# Fitting a minibinder to a DUF6285 domain

An arginine on one helix of the target sits among acidic and nonpolar side chains of the starting binder, offering them both a charged tip and a long aliphatic stem. The target is a DUF6285 domain-containing protein from Actinomycetes, and the binder has 69 residues. None of these binders has been made or tested, so structures and binding effects alike are predictions.

Target: MSQTPHDVPSAIDLLAAVEEFLTESMLPAADDDLRFYVRVSANVLAVVRRELTLGPELARHHDRDLELIGCADETELAQRLRSGSLDYRNPLVRDVITRTVRAKLAVARPSLLTDTP

Starting binder: MDDADDDDDDDDDLQIEIADVLDLDENEQEFAANSGPHTPLDMLEQLSAWLDAKQESAARLLAALEEES

Predicted structure:
């Protein structure tokens, strides 16, 4: 984790504590006017927590994948797909794209992923 | 919209859709273009709608990529 000076509890632990309060205490007690906003707040915290937890490893894999297909970053990948200088039907390119999209969902909404690729 | 009906450009359409999902700079600019004075509750509604739309697009793309493998 690339962080400046650390304290305990960690950022991940702090997020998890607030997330648990929102889902386990506030959501069951929320009236109809607030229930949506409590659920969205807990979801946003979970996204941030997963980004902090999974993000560094996913970023290192993504950097290696981009190198395999000769791209410096994701913006270059997108531009080359638009221009046709990379083709999603190339098996190496397709595998990189697939892993990238799966990584995005693992952070954003893991419930949309299945165990069978 | 007319791309869906026009004919055998399906491979180019998927490639462009992939590029749209992956283009962080354009996605950040699109999200920022919706910025403005918001109440905290409006901000949460905007975030929810944005996240849902992007997650649904990513999920549809993943299904297409894995089905053709």
């Amino acid at each position: 984790m690339s962080q400046t000076p650390h304290d305990v509890p960690s950022a991940i632990d702090l997020l998890a504590a607030v997330e648990e309060f929102l889902t386990e205490s506030m959501l069951p007690a929320a009236d109809d006017d607030l229930r949506f906003y409590v659920r969205v707040s807990a979801n946003v915290l979970a996204v941030v927590r997963r980004e902090l937890t999974l993000g560094p490893e996913l970023a290192r894999h993504h950097d290696r994948d981009l190198e395999l297909i000769g791209c410096a970053d994701e913006t270059e990948l997108a531009q080359r797909l638009r221009s046709g200088s990379l083709d999603y039907r190339n098996p190496l390119v397709r595998d990189v794209i697939t892993r990238t999209v799966r990584a995005k969902l693992a952070v954003a909404r893991p419930s949309l992923l299945t165990d069978t690729p | 919209m007319d791309d869906a009906d026009d004919d055998d450009d399906d491979d180019d359409d998927l490639q462009i859709e992939i590029a749209d999902v992956l283009d962080l700079d354009e996605n950040e600019q699109e999200f920022a273009a919706n910025s403005g004075p918001h109440t905290p509750l409006d901000m949460l509604e905007q975030l929810s709608a944005w996240l849902d739309a992007k997650q649904e697009s990513a999920a549809r793309l993943l299904a297409a990529l894995e089905e053709e493998s």

That arginine is Arg82. The binder's first helix lies across it and the target's Leu81 and Tyr88, while its third helix runs from the target's Tyr37 past Leu105 to Ile97. Each variant is built on the baseline, the best design so far, and all edits are in the binder.

## The third helix

The first variant carries L65Y and E66F, and its predicted binding shows a large loss against the baseline. The binder's Leu65 rests on the target's Ile97, and its Glu66 forms a salt bridge with Arg102. The variant has no reliable pose, so I can only infer that the rings fit poorly or that the charge pair is missed.

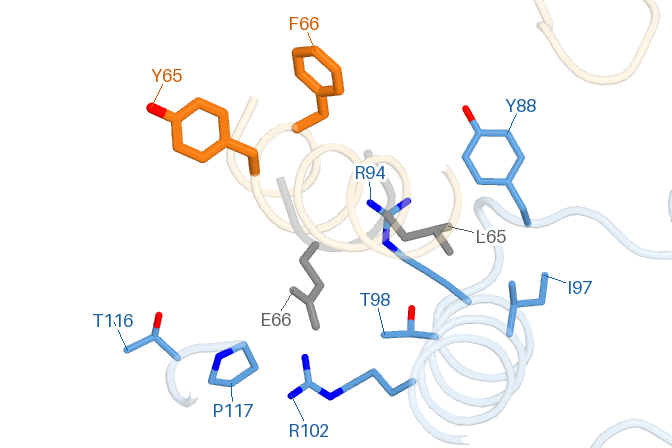
L65Y and E66F laid onto the earlier pose near the target's Ile97, Thr98 and Arg102, with old side chains gray, new ones orange and target residues blue. The close-ups each come from a single predicted structure, whose polar contacts are dashed; only those that persist from model to model count as bonds in the text.

The L41E and S69Q variant, set against the baseline, is predicted to be a stronger binder, and both edits are kept. Glutamate lies against the target's Tyr37 as leucine did, and glutamine, like serine, only grazes Arg94. These contacts do not explain the gain.

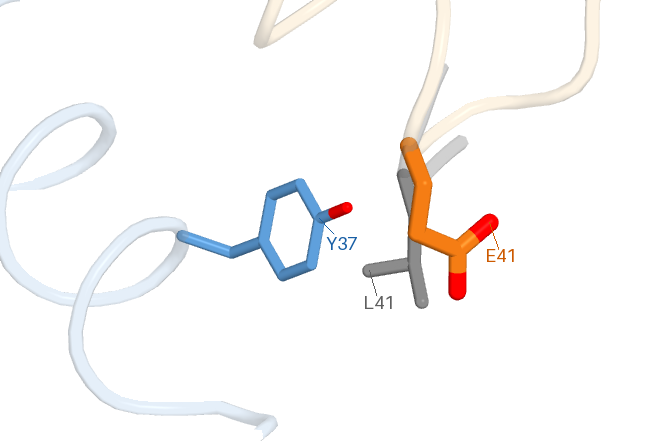
L41E beside the target's Tyr37.

Following D11N, E41R, E45W and E66P, the binder is expected to bind far more weakly. No dependable pose emerges. Tryptophan replaces a glutamate that hydrogen bonds to the target's Tyr37, and proline replaces the partner of Arg102. Proline also tends to break helices, but no edit can be singled out.

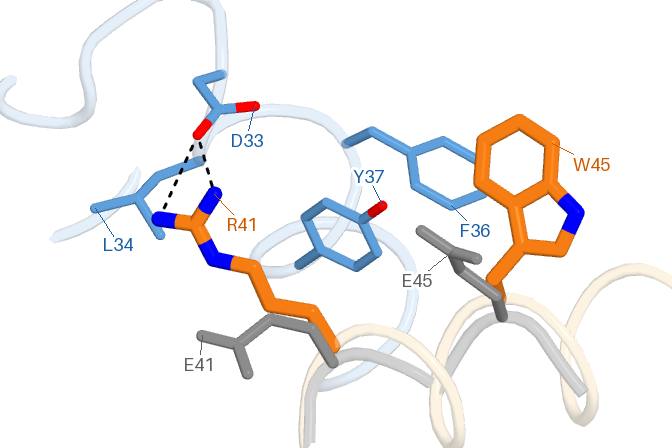
E45W and E41R near the target's Phe36 and Tyr37.

## The first helix and its neighbors

Q15K, V21Y, D25E and Q55N together are likely an improvement in binding, and this variant becomes the baseline. Where valine only brushed the target's Lys104, the binder's Tyr21 lies against both Val101 and Lys104. An aromatic ring suits a valine and a lysine stem, so this is a plausible source of the gain, though it is not isolated.

Meanwhile the binder's Lys15 keeps contact with the target's Tyr88 but gives up glutamine's hydrogen bonds to the backbone there. Its Asn55 trades the target's Ala108 for Leu105, and position 25 stays marginal.

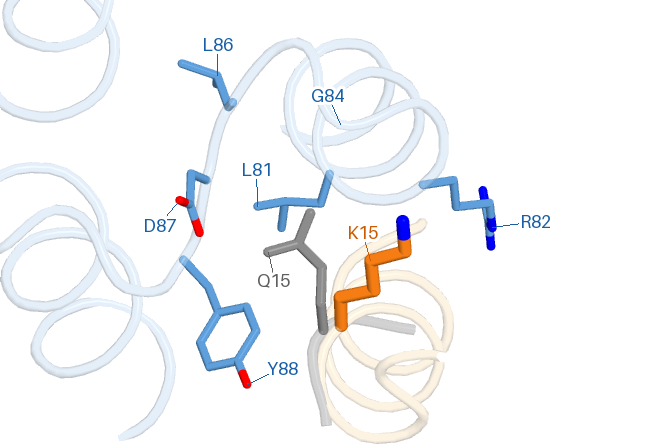
Q15K near the target's Leu81, Leu86 and Tyr88.

For D12N with L22N, the computed result is a loss of binding. Position 12 hardly engages the target either way. The binder's Leu22 rested on the target's Leu77, whereas asparagine sits by Ala78, its backbone hydrogen bonding to Arg82. The binder's Ile18 and Ala19 also lose contacts, which suggests the helix shifts without its nonpolar anchor.

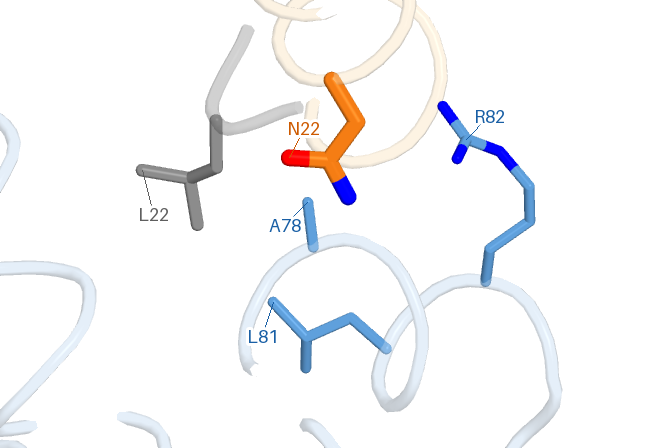
L22N near the target's Ala78, Leu81 and Arg82, with the old binder laid onto the new pose.

The I16A and S48N variant is modelled as binding about as well as the baseline, which stays. Alanine gives up isoleucine's contact with the target's Arg82, while asparagine keeps serine's contact with Val40 and adds Phe36. Either both changes matter little or they cancel.

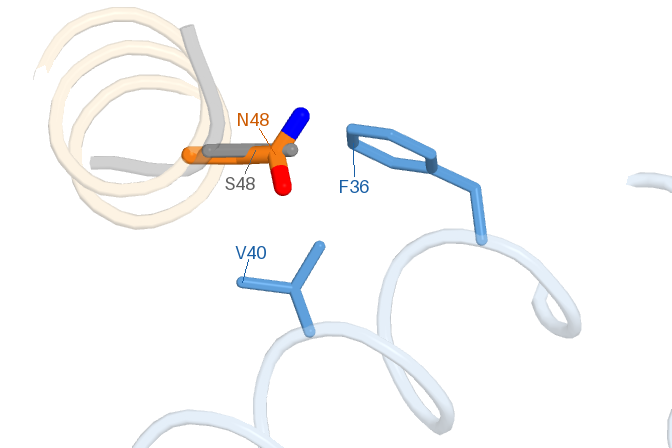
S48N beside the target's Phe36 and Val40.

With L22S and Q69Y, predicted binding is much weaker. Serine, like asparagine, leaves the target's Leu77 and makes a backbone hydrogen bond to Arg82, and the binder's Ile18 and Ala19 lose the same contacts as before. The repetition suggests that a small polar residue cannot hold this spot. Tyrosine at 69 also engages the target's Arg94 less than glutamine does, and may share the cost.

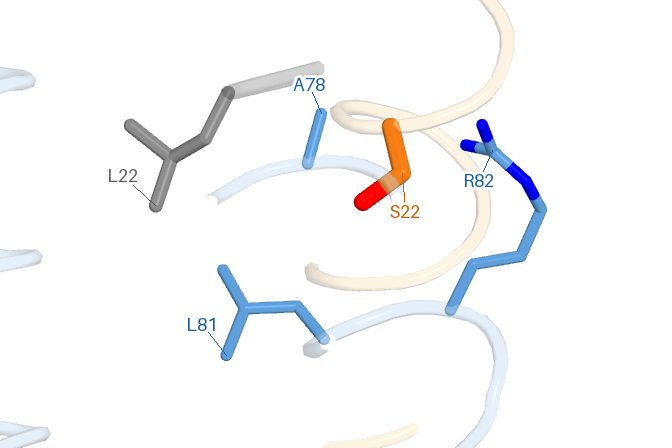
L22S near the target's Ala78, Leu81 and Arg82, with the old binder laid onto the new pose.

## Around the target's Tyr88 and Leu105

The combination of A19Q, L51V, N55G and L62F is likely a major setback for binding. Phenylalanine keeps leucine's contacts with the target's Val101 and Arg102 and adds Leu105 and Leu113. But glutamine lacks alanine's close fit to Ala78 and Arg82, and glycine, a poor helix former, nearly lets go of Leu105 and Arg109. Position 51 remains peripheral. The binder's Ile18 also leaves the target's Leu81 and Ile97, so loosening along the first helix may outweigh anything the ring adds.

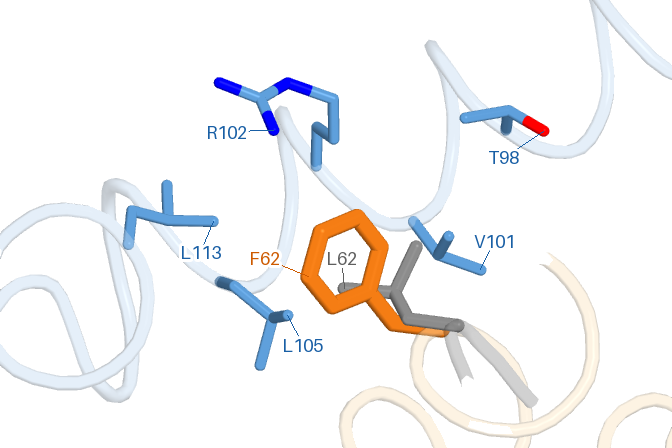
L62F among the target's Val101, Arg102, Leu105 and Leu113.

For D11R with A59V, the prediction is a gain in binding, and both edits are carried forward. Aspartate had no lasting contact in the baseline. The binder's Arg11 lies along the target's Arg89, despite their like charges, and its backbone hydrogen bonds to Tyr88. Valine reaches the target's Leu112, where alanine only skimmed Leu105, extending the nonpolar contact. Either edit could be responsible. The binder's Glu66 loses its salt bridge to Arg102, so that pair appears dispensable.

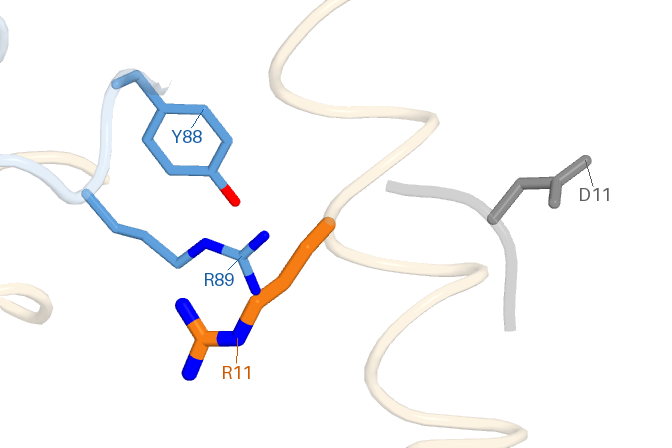
D11R beside the target's Tyr88 and Arg89, with the old binder laid onto the new pose.

## The nonpolar center and its rim

The Y21V and L65E variant is computed to be a far weaker binder than the baseline. It has no trustworthy pose. The edits remove the ring from the target's Val101 and Lys104 and put a charge in place of the leucine against Ile97. Earlier designs did settle with valine at 21, so I suspect position 65 more.

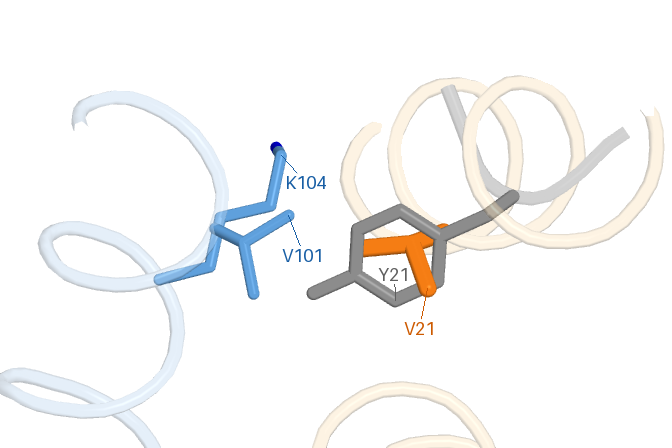
Y21V by the target's Val101 and Lys104.

After D20K, L22F, E41Y and L51F, the binder is predicted to bind more weakly. Phenylalanine at 22 keeps the target's Leu77 and adds Glu74, Ile97, Thr100 and Lys104. Tyrosine at 41 adds Leu34 to Tyr37, and position 51 still hardly engages. Lysine at 20, however, replaces aspartate's salt bridge to the target's Arg82 with a glancing contact between like charges. That is a plausible cost, though the new rings may also fit poorly.

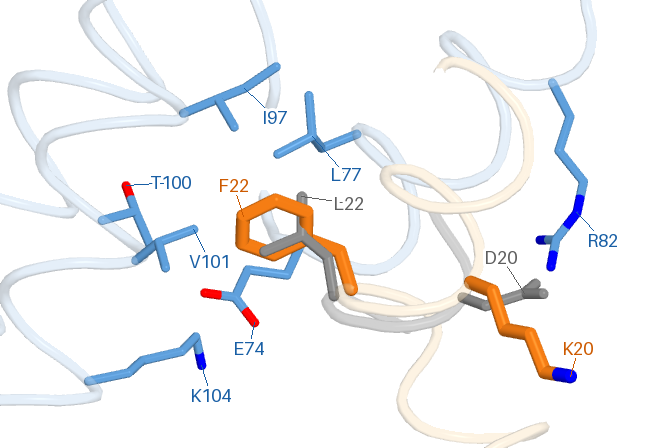
L22F and D20K near the target's Leu77, Arg82, Ile97 and Lys104.

E25K with L51I is likely a wash for binding, and neither is kept. Old and new side chains alike only graze the target, at Thr75 for position 25 and around Val44 for position 51. Such light contact probably explains why even a charge reversal is tolerated.

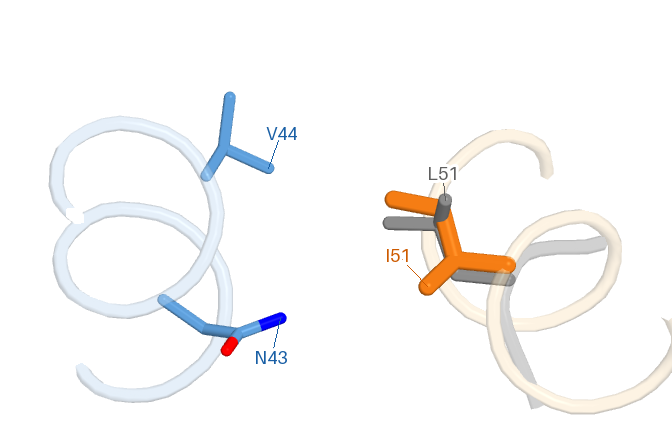
L51I near the target's Asn43 and Val44.

Modelled binding for R11L, A19W, E25Y and Q69N shows a loss relative to the baseline. Leucine drops arginine's contacts with the target's Tyr88 and Arg89, and asparagine largely withdraws from Arg94, while tyrosine gains a hydrogen bond to Glu74. Tryptophan lies on the target's Leu81 and Arg82 instead of Ala78 and Arg82, and the binder's Lys15, Ile16 and Ile18 all lose contacts. As with glutamine, a larger residue at 19 may be prying the helix away.

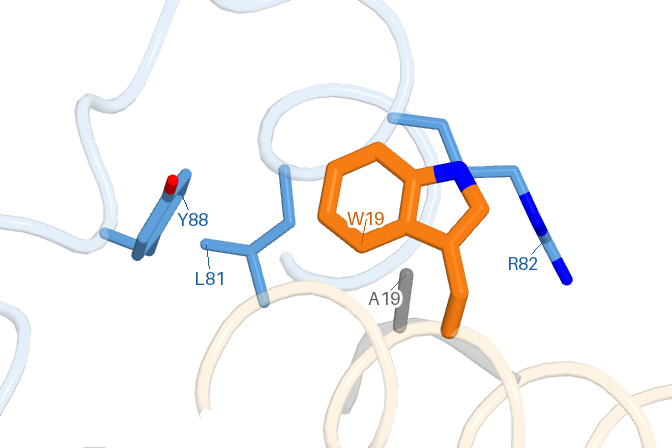
A19W near the target's Leu81, Arg82 and Tyr88, with the old binder laid onto the new pose.

## Along the target's last helix

The A58M and Q69D variant is expected to bind far less well than the baseline. Methionine adds the target's Val101 and Lys104 to alanine's contact with Leu105, but the binder's Asn55 loses Leu105 and its Leu62 loses Thr98. The longer side chain may act as a wedge. Aspartate also has less contact with the target's Arg94 than glutamine had, so the cause remains open.

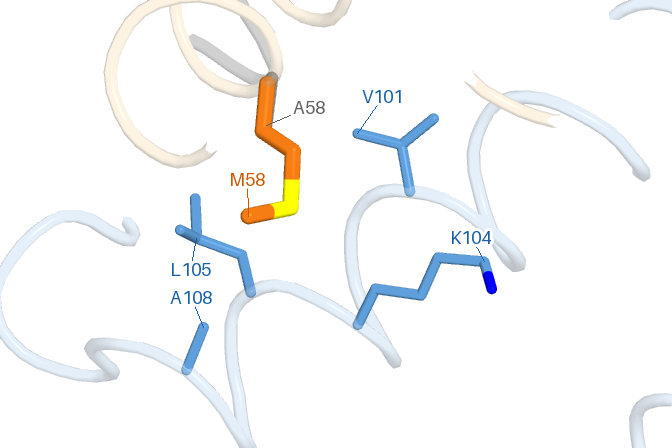
A58M among the target's Val101, Lys104, Leu105 and Ala108.

Following L44R and N55M, predicted binding falls sharply. Arginine meets the target's Tyr37 and Val40 just as leucine did, and methionine adds Ala108 and Arg109 to asparagine's contacts with Leu105 and Leu112. No lost contact accounts for the result, though placing a charge on the nonpolar patch at Val40 could be costly.

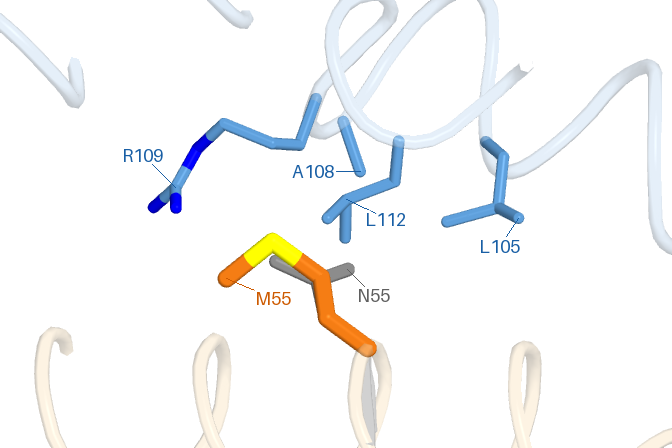
N55M by the target's Leu105, Ala108, Arg109 and Leu112.

## Charges facing the target's arginines

E26K with N55D likely leaves binding about where it was, and the baseline stands. Lysine turns glutamate's salt bridge with the target's Arg82 into a like-charge approach. Aspartate keeps asparagine's contacts and adds a salt bridge to Arg109. One charge pair may be paying for the other.

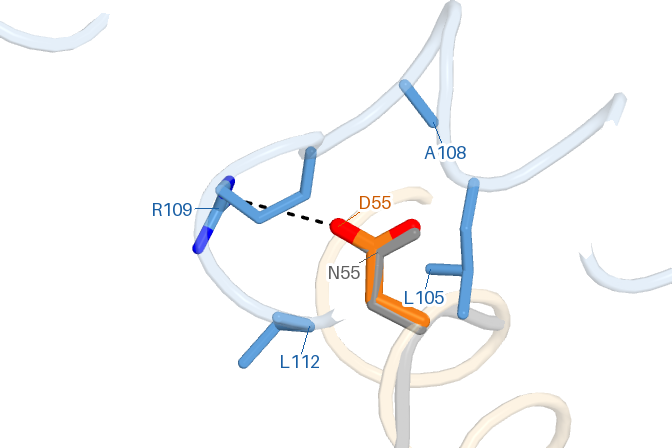
N55D by the target's Leu105, Arg109 and Leu112.

For E25V with E26S, the computed outcome is weaker binding. Valine exchanges a faint contact with the target's Thr75 for one with Lys104, while serine loses the Arg82 salt bridge and finds no partner. This time no new charge pair compensates, which may explain the decline, although the valine could contribute.

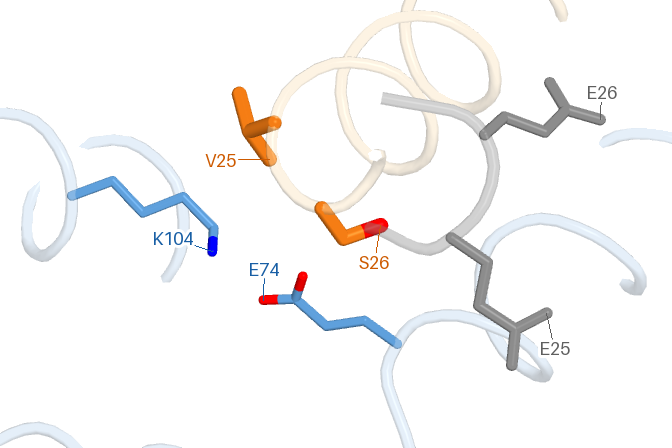
E25V and E26S near the target's Glu74 and Lys104, with the old binder laid onto the new pose.

## What the target wants

The best design carries D11R, Q15K, V21Y, D25E, L41E, Q55N, A59V and S69Q. It is predicted to bind far better than the start, with a confidently modelled interface.

Final binder: MDDADDDDDDRDDLKIEIADYLDLEENEQEFAANSGPHTPEDMLEQLSAWLDAKNESAVRLLAALEEEQ

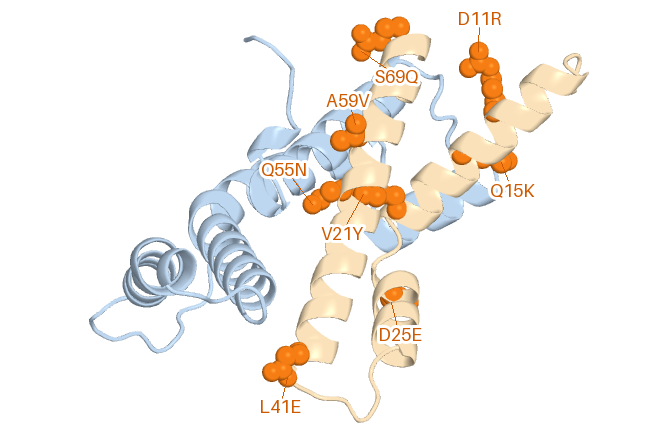
The final complex, with the target pale blue, the binder pale orange and side chains that differ from the start as orange spheres.

Since the edits always came in groups, preferences at single positions are inferences. The predictions favor a nonpolar core: the binder's Ile18 against the target's Leu81, Tyr88 and Ile97, Leu22 against Leu77, Leu44 against Tyr37 and Val40, Leu62 against Val101, and Leu65 against Ile97. They also favor the binder's Tyr21 over the target's Val101 and Lys104, its Val59 at Leu112, and small alanines at 19 and 58, where the helices come close.

Around that core, the models favor acids at binder positions 20, 23 and 26 facing the target's Arg82. They also favor Arg11 by the target's Tyr88 and Arg89, Glu45 at Tyr37, Gln69 at Arg94, and asparagine or perhaps aspartate at 55. Binder positions 25 and 51 look more forgiving.

The predictions argue against small polar residues at binder position 22, charges at 44 or 65, bulk at 19 or 58, and giving up an Arg82 salt bridge without compensation. A larger side chain that touches more of the target is worth little if its neighbors lose their grip.